The target is a HicB family protein from Tannerella, and the sequence used here may be a single domain of it. Its binding site spans a set of strands bearing aromatic side chains and glycines, loops with charged residues, and a helical stretch.

Target sequence: MTQIEIILERSKDFWWAYSTNVEGINGGGETEEAARREVLQCIELQKELGNLSAHETYKPVFHYAAVELCAY

The binder is an antibody Fv, with VH and VL each numbered sequentially rather than by an antibody scheme.

Starting design: VH: QVQLQQSGPRLVRPSQTLSLTCAISGDSIYKSGIYWSWIRQSPSRGLEWLGRTPDSPSGPNDYAVSVKSRITVNPDTSRNQFTLQLNSVTPEDTALYYCARAEKRGPFLTLDYWGQGTLVTVSS VL: QSALTQPASVSGSPGQSITISCTGTSSDILLVNTVTWYQQHPDKAPKVLLYYGYARPSGVSSRFSGSKSGNTASLTISGLQAEDQADYHCSSPLRSIGHVFGGGTKLTVL

Folding the sequences together gives this model.
């Protein structure tokens, strides 16, 4: 089982989901849920295109991007 | 109110160096997630990305493979501008040159502010 | 030849809908369906129209919409207006460093 590490990040009123360890795995949407859904669909598309092995099971692991804290 | 103002010569002879300057107002060089870029446009090749500055002083410049051996992009924080130098030009380098700001949107960069463009002709 | 293929020209009448395609032709493109669309009027710099294939920046009309299917991204303009006459470019990041643009599409409004 291969883990796919995915960062969820909010930037400018848009949500991004993108892998840090597998190229070409990304998604986005106006909501976090939409970004999660799209990156999972991207994994399936990459399997259909032959860029990911159809013989492996992939486990997506989501993390939120670090938030910069500013002094007041 | 980010604005990019270009300057530089419009005629360059073959084998010389093409040099252009882009002055930035309403923003600054070395901001996290912001990259300053050069793009050119010609009828035969369309839009071509040439290179960009890093978003920090310690980062590398990135250049397109097609021009990597001939290109330099120099940031100048004291004047809030950046330059393009393209060495050993040929007539195939004739194009409309743009500077642009690239802003990080998730994992991708989007060219959201552009200069007015400078048409550079390479001819003898 | 560009790694992103667009039709050279499309045309439509006011009020109609038109679609411009952008198809990846190289393994060096991360995913064609994650393109940025730019609009460029004559003698002006390109302007961001859609990013990530469908997301509209503030101030861009809802008449502009994007979709993707497989290795093709599409820009649809509904309710075509005279001011939509322009060149349209798609752009995608490369798996290597940099960006690639499609060859551009000239839209004529009849």
């Amino acid at each position: 089982m291969t883990q796919i590490e995915i960062i969820l990040e909010r930037s400018k009123d848009f949500w991004w989901a993108y892998s840090t360890n597998v190229e070409g795995i990304n998604g986005g949407g106006e909501t976090e849920e939409a970004a999660r859904r799209e990156v999972l669909q991207c994994i399936e598309l990459q399997k259909e295109l032959g860029n990911l092995s159809a013989h492996e099971t992939y486990k997506p692991v989501f993390h939120y991007a670090a938030v910069e804290l500013c002094a007041y | 109110q980010v604005q990019l103002q270009q300057s530089g010569p419009r005629l360059v002879r073959p084998s010389q160096t093409l040099s252009l300057t882009c002055a930035i107002s309403g923003d600054s060089i070395y901001k996290s997630g912001i990259y300053w870029s050069w793009i050119r446009q010609s009828p035969s090749r369309g839009l071509e990305w040439l290179g960009r500055t890093p978003d920090s002083p310690s980062g590398p410049n990135d250049y397109a493979v097609s021009v990597k051996s001939r290109i330099t992009v120099n940031p100048d924080t004291s004047r809030n501008q950046f330059t393009l130098q393209l060495n050993s030009v040929t007539p195939e380098d004739t194009a409309l040159y743009y500077c642009a700001r690239a802003e990080k949107r998730g994992p991708f960069l989007t060219l959201d502010y552009w200069g007015q463009g400078t048409l550079v002709t390479v001819s003898s | 030849q560009s790694a992103l293929t667009q039709p050279a020209s499309v045309s439509g009448s006011p009020g109609q809908s038109i679609t411009i395609s952008c198809t990846g032709t190289s393994s060096d493109i991360l995913l064609v369906n994650t393109v940025t669309w730019y609009q460029q009027h004559p003698d002006k710099a390109p302007k961001v129209l859609l990013y990530y294939g469908y997301a509209r920046p503030s101030g861009v009309s809802s008449r502009f919409s994007g979709s993707k299917s497989g290795n093709t991204a599409s820009l649809t303009i509904s309710g075509l207006q005279a001011e939509d006459q322009a060149d349209y470019h798609c752009s995608s990041p490369l798996r290597s460093i940099g960006h690639v643009f499609g060859g551009g599409t000239k839209l004529t409004v009849l």

All structures and changes in binding described here come from computation, and none from laboratory measurement. Each candidate makes one swap in the working design, the best variant so far, and is compared with it.

## Candidate 1: VH P107->V

On the matter of VH P107->V, predicted binding suffers. Valine removes the ring that restrains the CDR-H3 backbone, which may loosen the loop. Neither version can be placed reliably on the target, so contacts offer no explanation, and the start remains the working design.

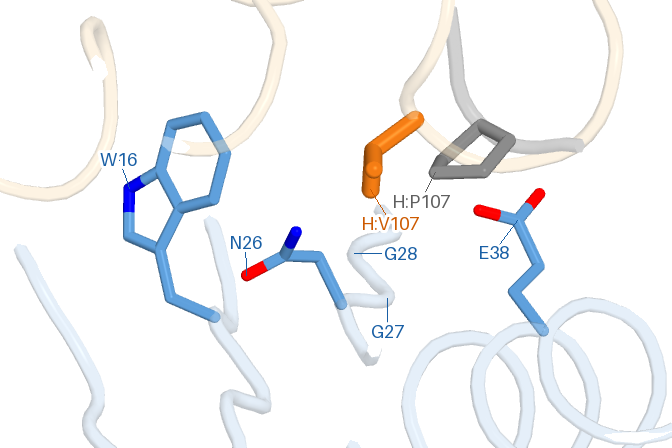
VH P107->V, with the old binder laid onto the new pose, shows the old side chain in gray, the new in orange and target W16, N26, G27, G28 and E38 in blue. These views use one predicted model apiece and draw its polar contacts as dashes; some don't hold up in repeat predictions, and the text doesn't count them.

## Candidate 2: VL Y51->L

Once VL Y51->L is in place, the binder is predicted to bind about as before. This framework position trades an aromatic ring and hydroxyl for a branched aliphatic chain. The docking stays uncertain, and tyrosine is retained.

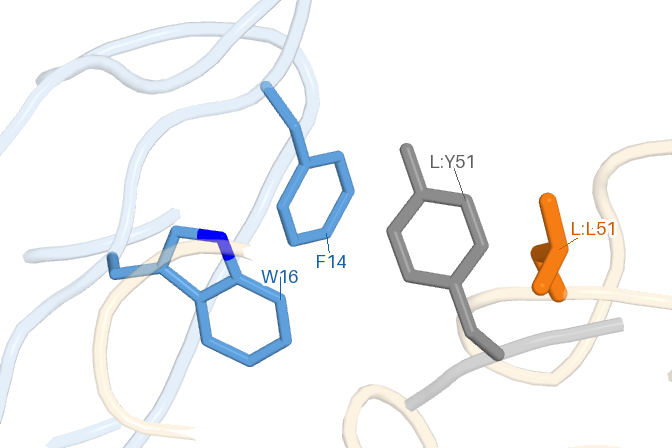
VL Y51->L is shown with target F14 and W16.

## Candidate 3: VL Y54->R

With VL Y54->R on the binder, modelled affinity roughly matches the working design. The swap brings a positive charge into CDR-L2, but neither model is settled enough to assign it a partner. It is not carried forward.

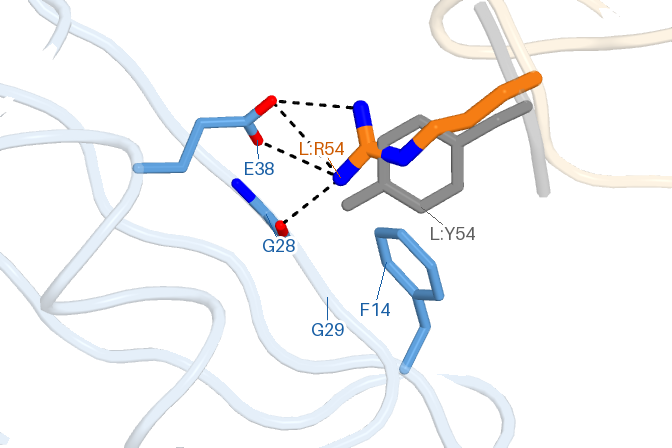
VL Y54->R appears with target F14, G28, G29 and E38.

## Candidate 4: VH G106->Q

When VH G106->Q goes into the binder, predicted affinity falls. Glutamine adds bulk to CDR-H3 and restricts backbone angles open to glycine. Either could matter, though there is no dependable pose against which to check. Glycine stays.

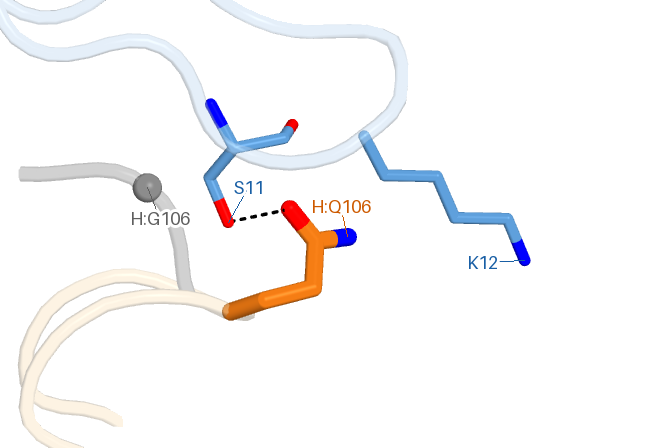
VH G106->Q is drawn with target S11 and K12, the old binder laid onto the new pose.

## Candidate 5: VL R95->K

As for VL R95->K, computed binding is essentially unaffected. Lysine preserves the positive charge in CDR-L3, and the binder's placement is doubtful with either residue. The working design keeps arginine.

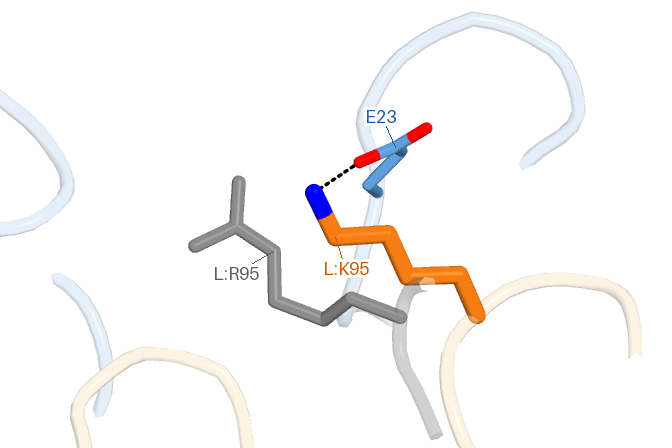
VL R95->K is shown with target E23.

## Candidate 6: VL P93->Y

Once it carries VL P93->Y, the binder is predicted to bind far more tightly. The complex now takes a credible pose, yet the tyrosine makes no consistent contact with the target. The benefit is presumably indirect: replacing proline may let CDR-L3 reshape, or the aromatic ring may support neighbouring loops. This becomes the working design.

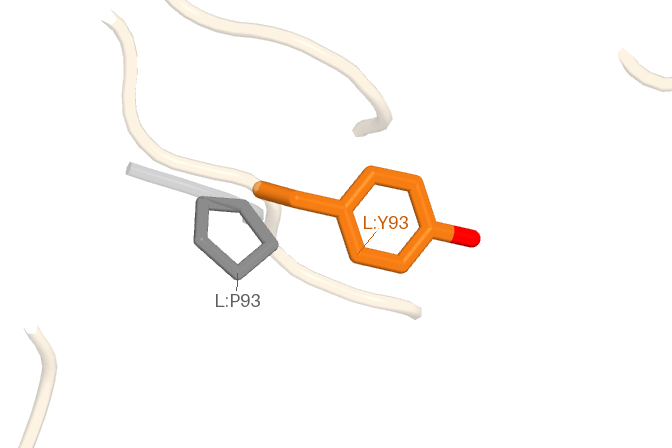
VL P93->Y is shown with no target residue near enough to draw.

## Candidate 7: VH E103->Q

With VH E103->Q, predicted affinity drops far below that of the working design. The CDR-H3 glutamate only grazes target K12, and glutamine has no persistent partner. Because the two are similar in size, lost attraction to the lysine is a plausible cause, although so faint a contact hardly explains so large a fall. Glutamate is kept.

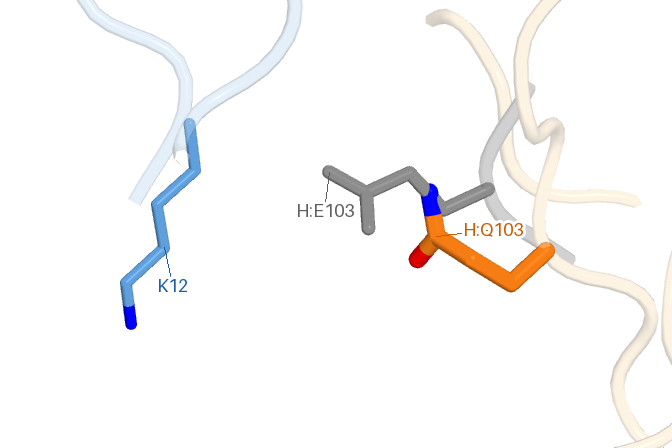
VH E103->Q appears with target K12.

## Candidate 8: VL A55->L

Putting VL A55->L into the binder raises its expected affinity. Alanine at this CDR-L2 position has no regular contact with the target, whereas leucine rests against target F14 and W16. VL L30 also gains contact with target L45. The longer nonpolar side chain probably covers aromatic surface that a methyl group cannot reach, and the swap joins the working design.

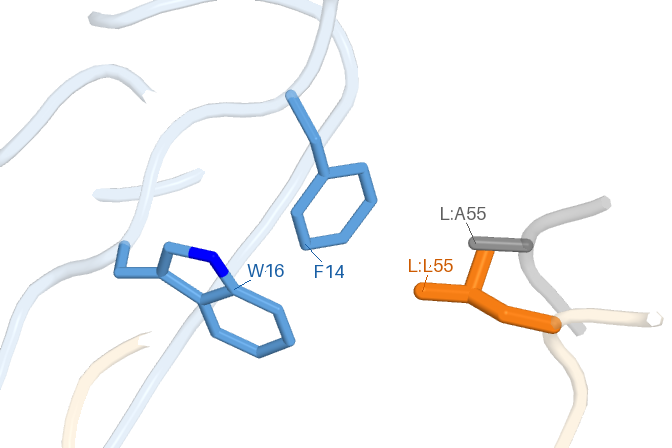
VL A55->L is drawn with target F14 and W16.

## Candidate 9: VH G106->V

In the case of VH G106->V, predicted binding suffers badly. Glycine lightly brushes target E9, W16 and Y18, and with valine the binder no longer docks reliably. A branched side chain may be hard to accommodate where the loop passes the target's strands. The swap is dropped.

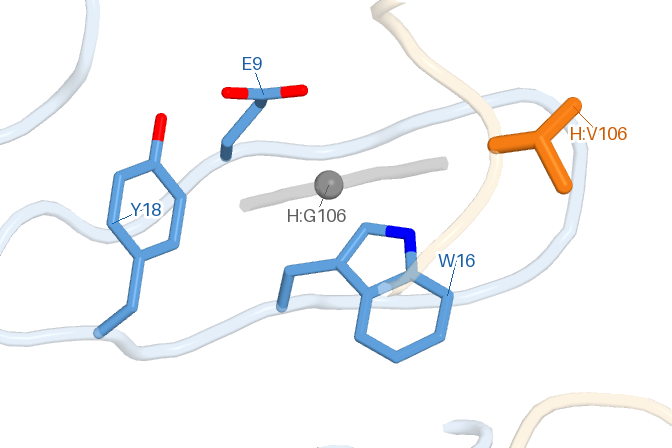
VH G106->V, laid onto the earlier design's pose, is shown with target E9, W16 and Y18.

## Candidate 10: VL L55->S

Once VL L55->S is made, the binder is modelled as binding far more loosely. Small, polar serine gives up leucine's contacts with target F14 and W16. Nearby VL Y52 also loses its packing against target F14 and G27 and its hydrogen bond to the target G28 backbone. Leucine thus appears to help seat its neighbour, and it stays.

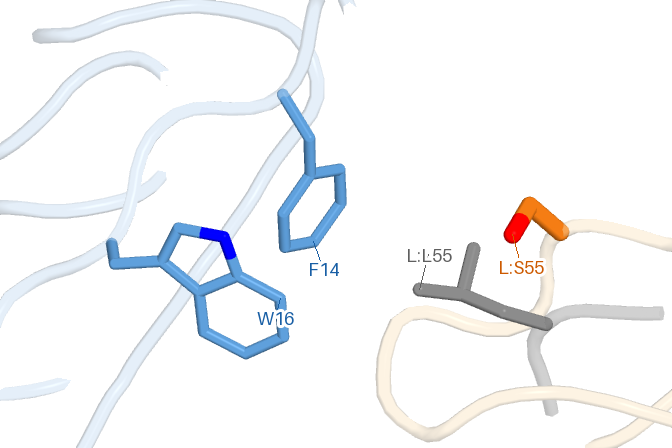
VL L55->S appears with target F14 and W16.

## Candidate 11: VL Y52->I

With VL Y52->I, computed affinity is greatly decreased relative to the working design. This CDR-L2 tyrosine lies against target F14, W16, G27 and G28, and hydrogen bonds to target E38 and the G28 backbone. Glycines leave a strand's surface open, which suits a flat ring.

Isoleucine keeps only the contact with target W16. The binder shifts and VL L55 parts from that tryptophan, and a new salt bridge between VH E103 and target K12 evidently does not compensate. Tyrosine is retained.

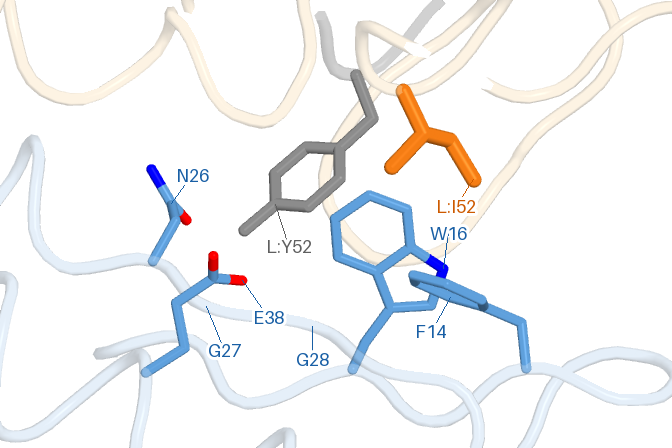
VL Y52->I is shown with target F14, W16, N26, G27, G28 and E38.

## Candidate 12: VL S96->R

When VL S96->R enters the binder, predicted affinity holds about level. Serine in CDR-L3 hydrogen bonds to target E23 through both backbone and side chain. Arginine forms a salt bridge with it instead, while VL L30 loses contact with target Q46. One way of engaging the carboxylate seems about as useful as the other, and serine remains.

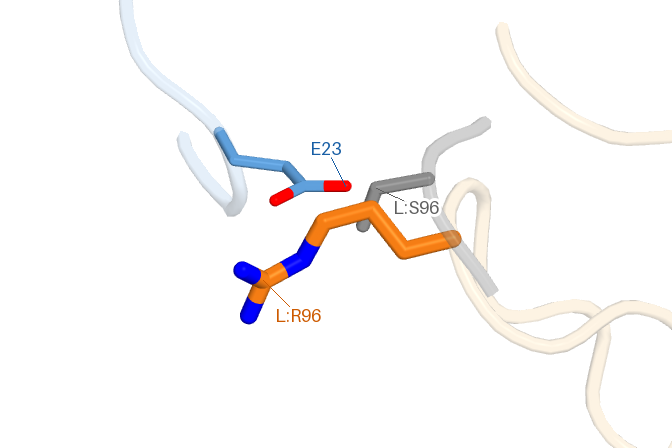
VL S96->R is drawn with target E23.

## Candidate 13: VL Y52->A

On the matter of VL Y52->A, modelled binding suffers heavily. Alanine still touches target W16 but loses the tyrosine's other packing and its hydrogen bonds. VL L55 again leaves target W16, and VH R105 comes close to the like charge of target K12. Taken with isoleucine, this suggests that a nonpolar side chain alone is insufficient, though neither swap separates the ring's role from the hydroxyl's. Tyrosine stays.

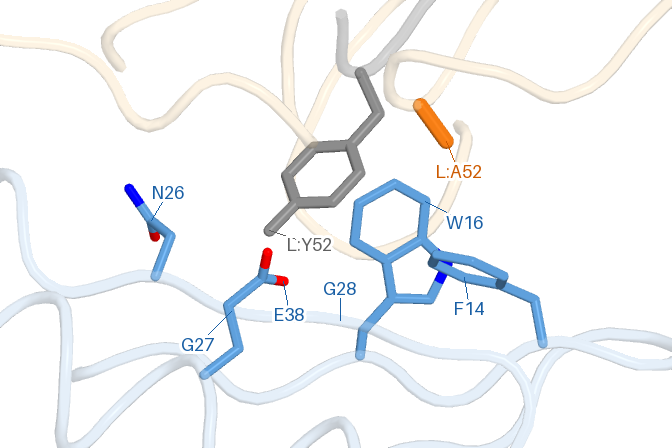
VL Y52->A appears with target F14, W16, N26, G27, G28 and E38.

## Candidate 14: VH G106->W

Once VH G106->W is introduced, the binder is expected to bind much more loosely. Tryptophan settles against target Y18, VH P107 meets target N26, and VL D28 gains a backbone hydrogen bond with target N51. However, VH K104 loses its salt bridge to target E9, and VH F108 separates from target N26. The large ring seems to make room at the expense of its neighbours, and the swap is set aside.

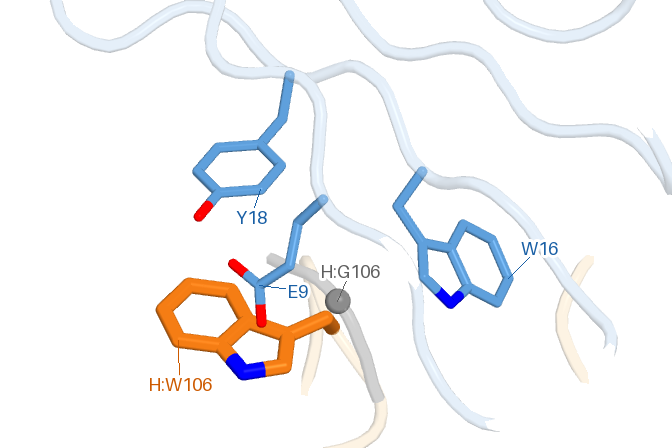
VH G106->W is shown with target E9, W16 and Y18.

## Candidate 15: VH G106->R

With VH G106->R, predicted affinity lies far below the working design's. Arginine could in principle pair with target E9, but glycine's light contacts give way to an uncertain docking. Polar, branched, aromatic and charged replacements all fare worse, which points to a need for glycine's small size or backbone freedom. Glycine is kept.

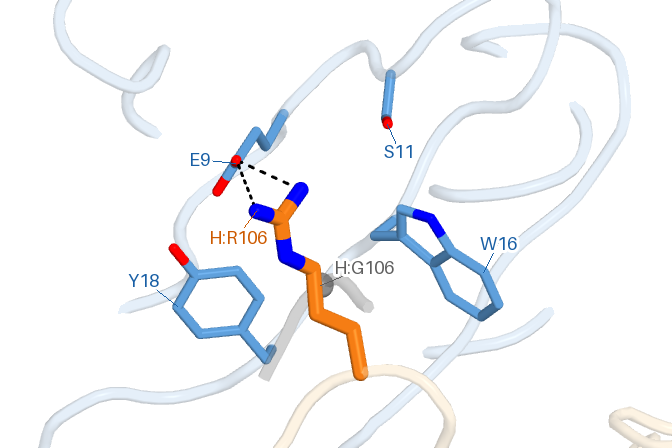
VH G106->R is drawn with target E9, S11, W16 and Y18.

## Candidate 16: VL I29->V

Putting VL I29->V into the binder leaves computed affinity about where it was. Valine in CDR-L1 meets L49 in the target's helical region, whereas isoleucine has no stable contact. The added contact brings no evident advantage, and the working design is unchanged.

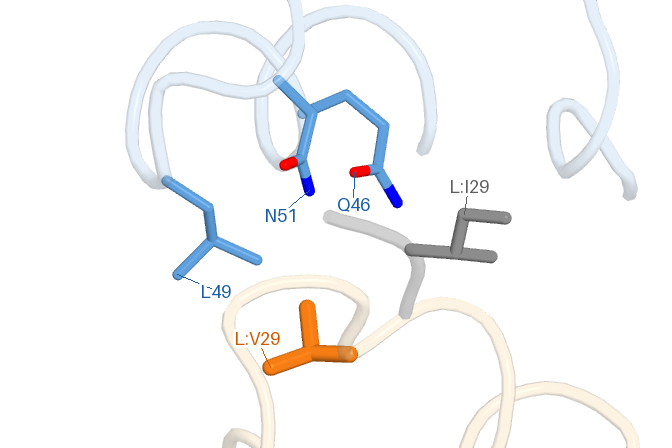
VL I29->V appears with target Q46, L49 and N51, the old binder laid onto the new pose.

## Candidate 17: VH R105->E

As for VH R105->E, predicted binding improves. Arginine in CDR-H3 only skims target W16. Glutamate lies against target K12 and W16, forms a salt bridge with that lysine and hydrogen bonds to target S11. Reversing the charge probably suits a position so near a positive residue.

The binder also repositions, so VH E103 pairs with target K12, VH K104 hydrogen bonds to target Y18, and VH P107 trades target W16 for N26. VL L30 loses target L45 and Q46. The gain may reflect this whole rearrangement, and the swap is carried forward.

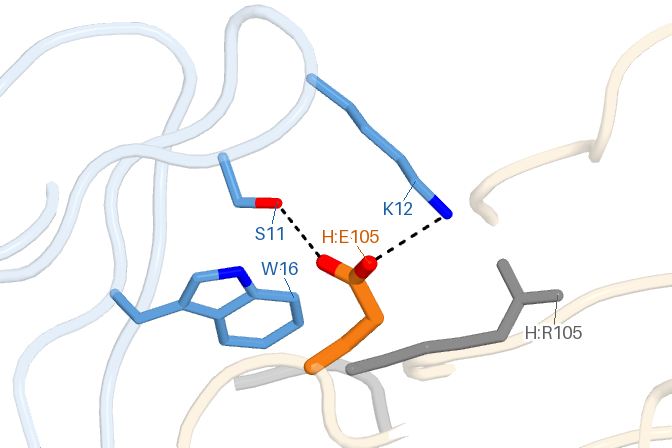
VH R105->E is shown with target S11, K12 and W16.

## Candidate 18: VL L55->S

Once VL L55->S is made in this updated working design, the binder is predicted to bind far more loosely. The position again loses target F14 and W16. The pose moves, breaking the hydrogen bond from VH K104 to target Y18 and separating VH P107 from target N26 and VL L31 from target L49.

In exchange, VH P107 meets target W16, VL N71 meets target L49, and VL K68 forms a salt bridge with target E38. The surrounding losses differ between the two serine candidates, so the uncovered aromatic pair is the likeliest common cause. Leucine stays.

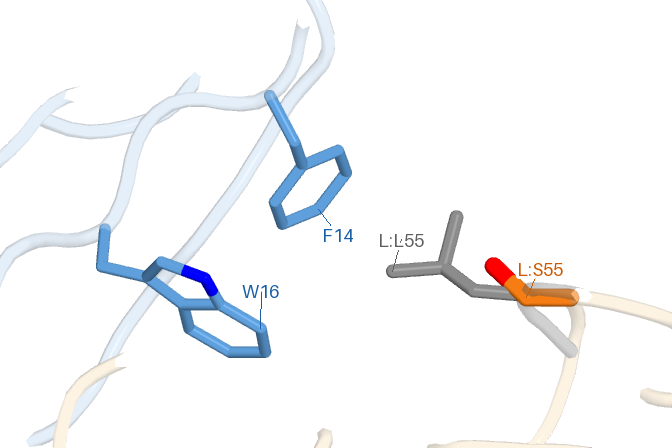
VL L55->S is drawn with target F14 and W16.

## The resulting design

The best design overall is candidate 17, which carries VH R105->E/VL A55->L/VL P93->Y. It is predicted to bind far better than the start, with a confidently modelled interface.

Final design: VH: QVQLQQSGPRLVRPSQTLSLTCAISGDSIYKSGIYWSWIRQSPSRGLEWLGRTPDSPSGPNDYAVSVKSRITVNPDTSRNQFTLQLNSVTPEDTALYYCARAEKEGPFLTLDYWGQGTLVTVSS VL: QSALTQPASVSGSPGQSITISCTGTSSDILLVNTVTWYQQHPDKAPKVLLYYGYLRPSGVSSRFSGSKSGNTASLTISGLQAEDQADYHCSSYLRSIGHVFGGGTKLTVL

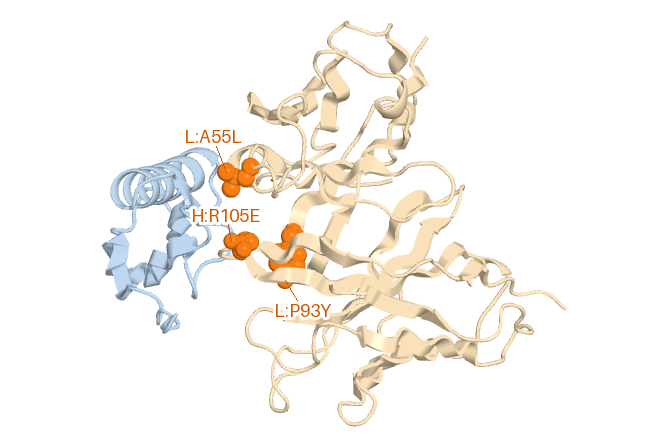
The whole final complex shows the target in pale blue, the binder in pale orange and the side chains that differ from the start as orange spheres.

The predictions favor a binder that covers target F14 and W16 with substantial hydrophobic side chains. Leucine suits VL 55, and tyrosine suits VL 52, where it also hydrogen bonds to target E38 and the G28 backbone. VL Y54, VH P107 and VH F108 extend the cover across the strands, while VL L31 and VL V32 meet target L45, Q46 and L49.

Around this patch, the models favor complementary charges: glutamates at VH 103 and 105 face target K12, and VH K104 pairs with target E9. Target E23 accepts either serine or arginine at VL 96. Loop shape appears to matter as well, with glycine preferred at VH 106, proline over valine at VH 107, and tyrosine over proline at VL 93.

The changes predicted to cost most, and so to be avoided, are adding a bulky side chain at VH 106, neutralizing VH 103, replacing the tyrosine at VL 52 with an aliphatic residue, and making VL 55 small and polar.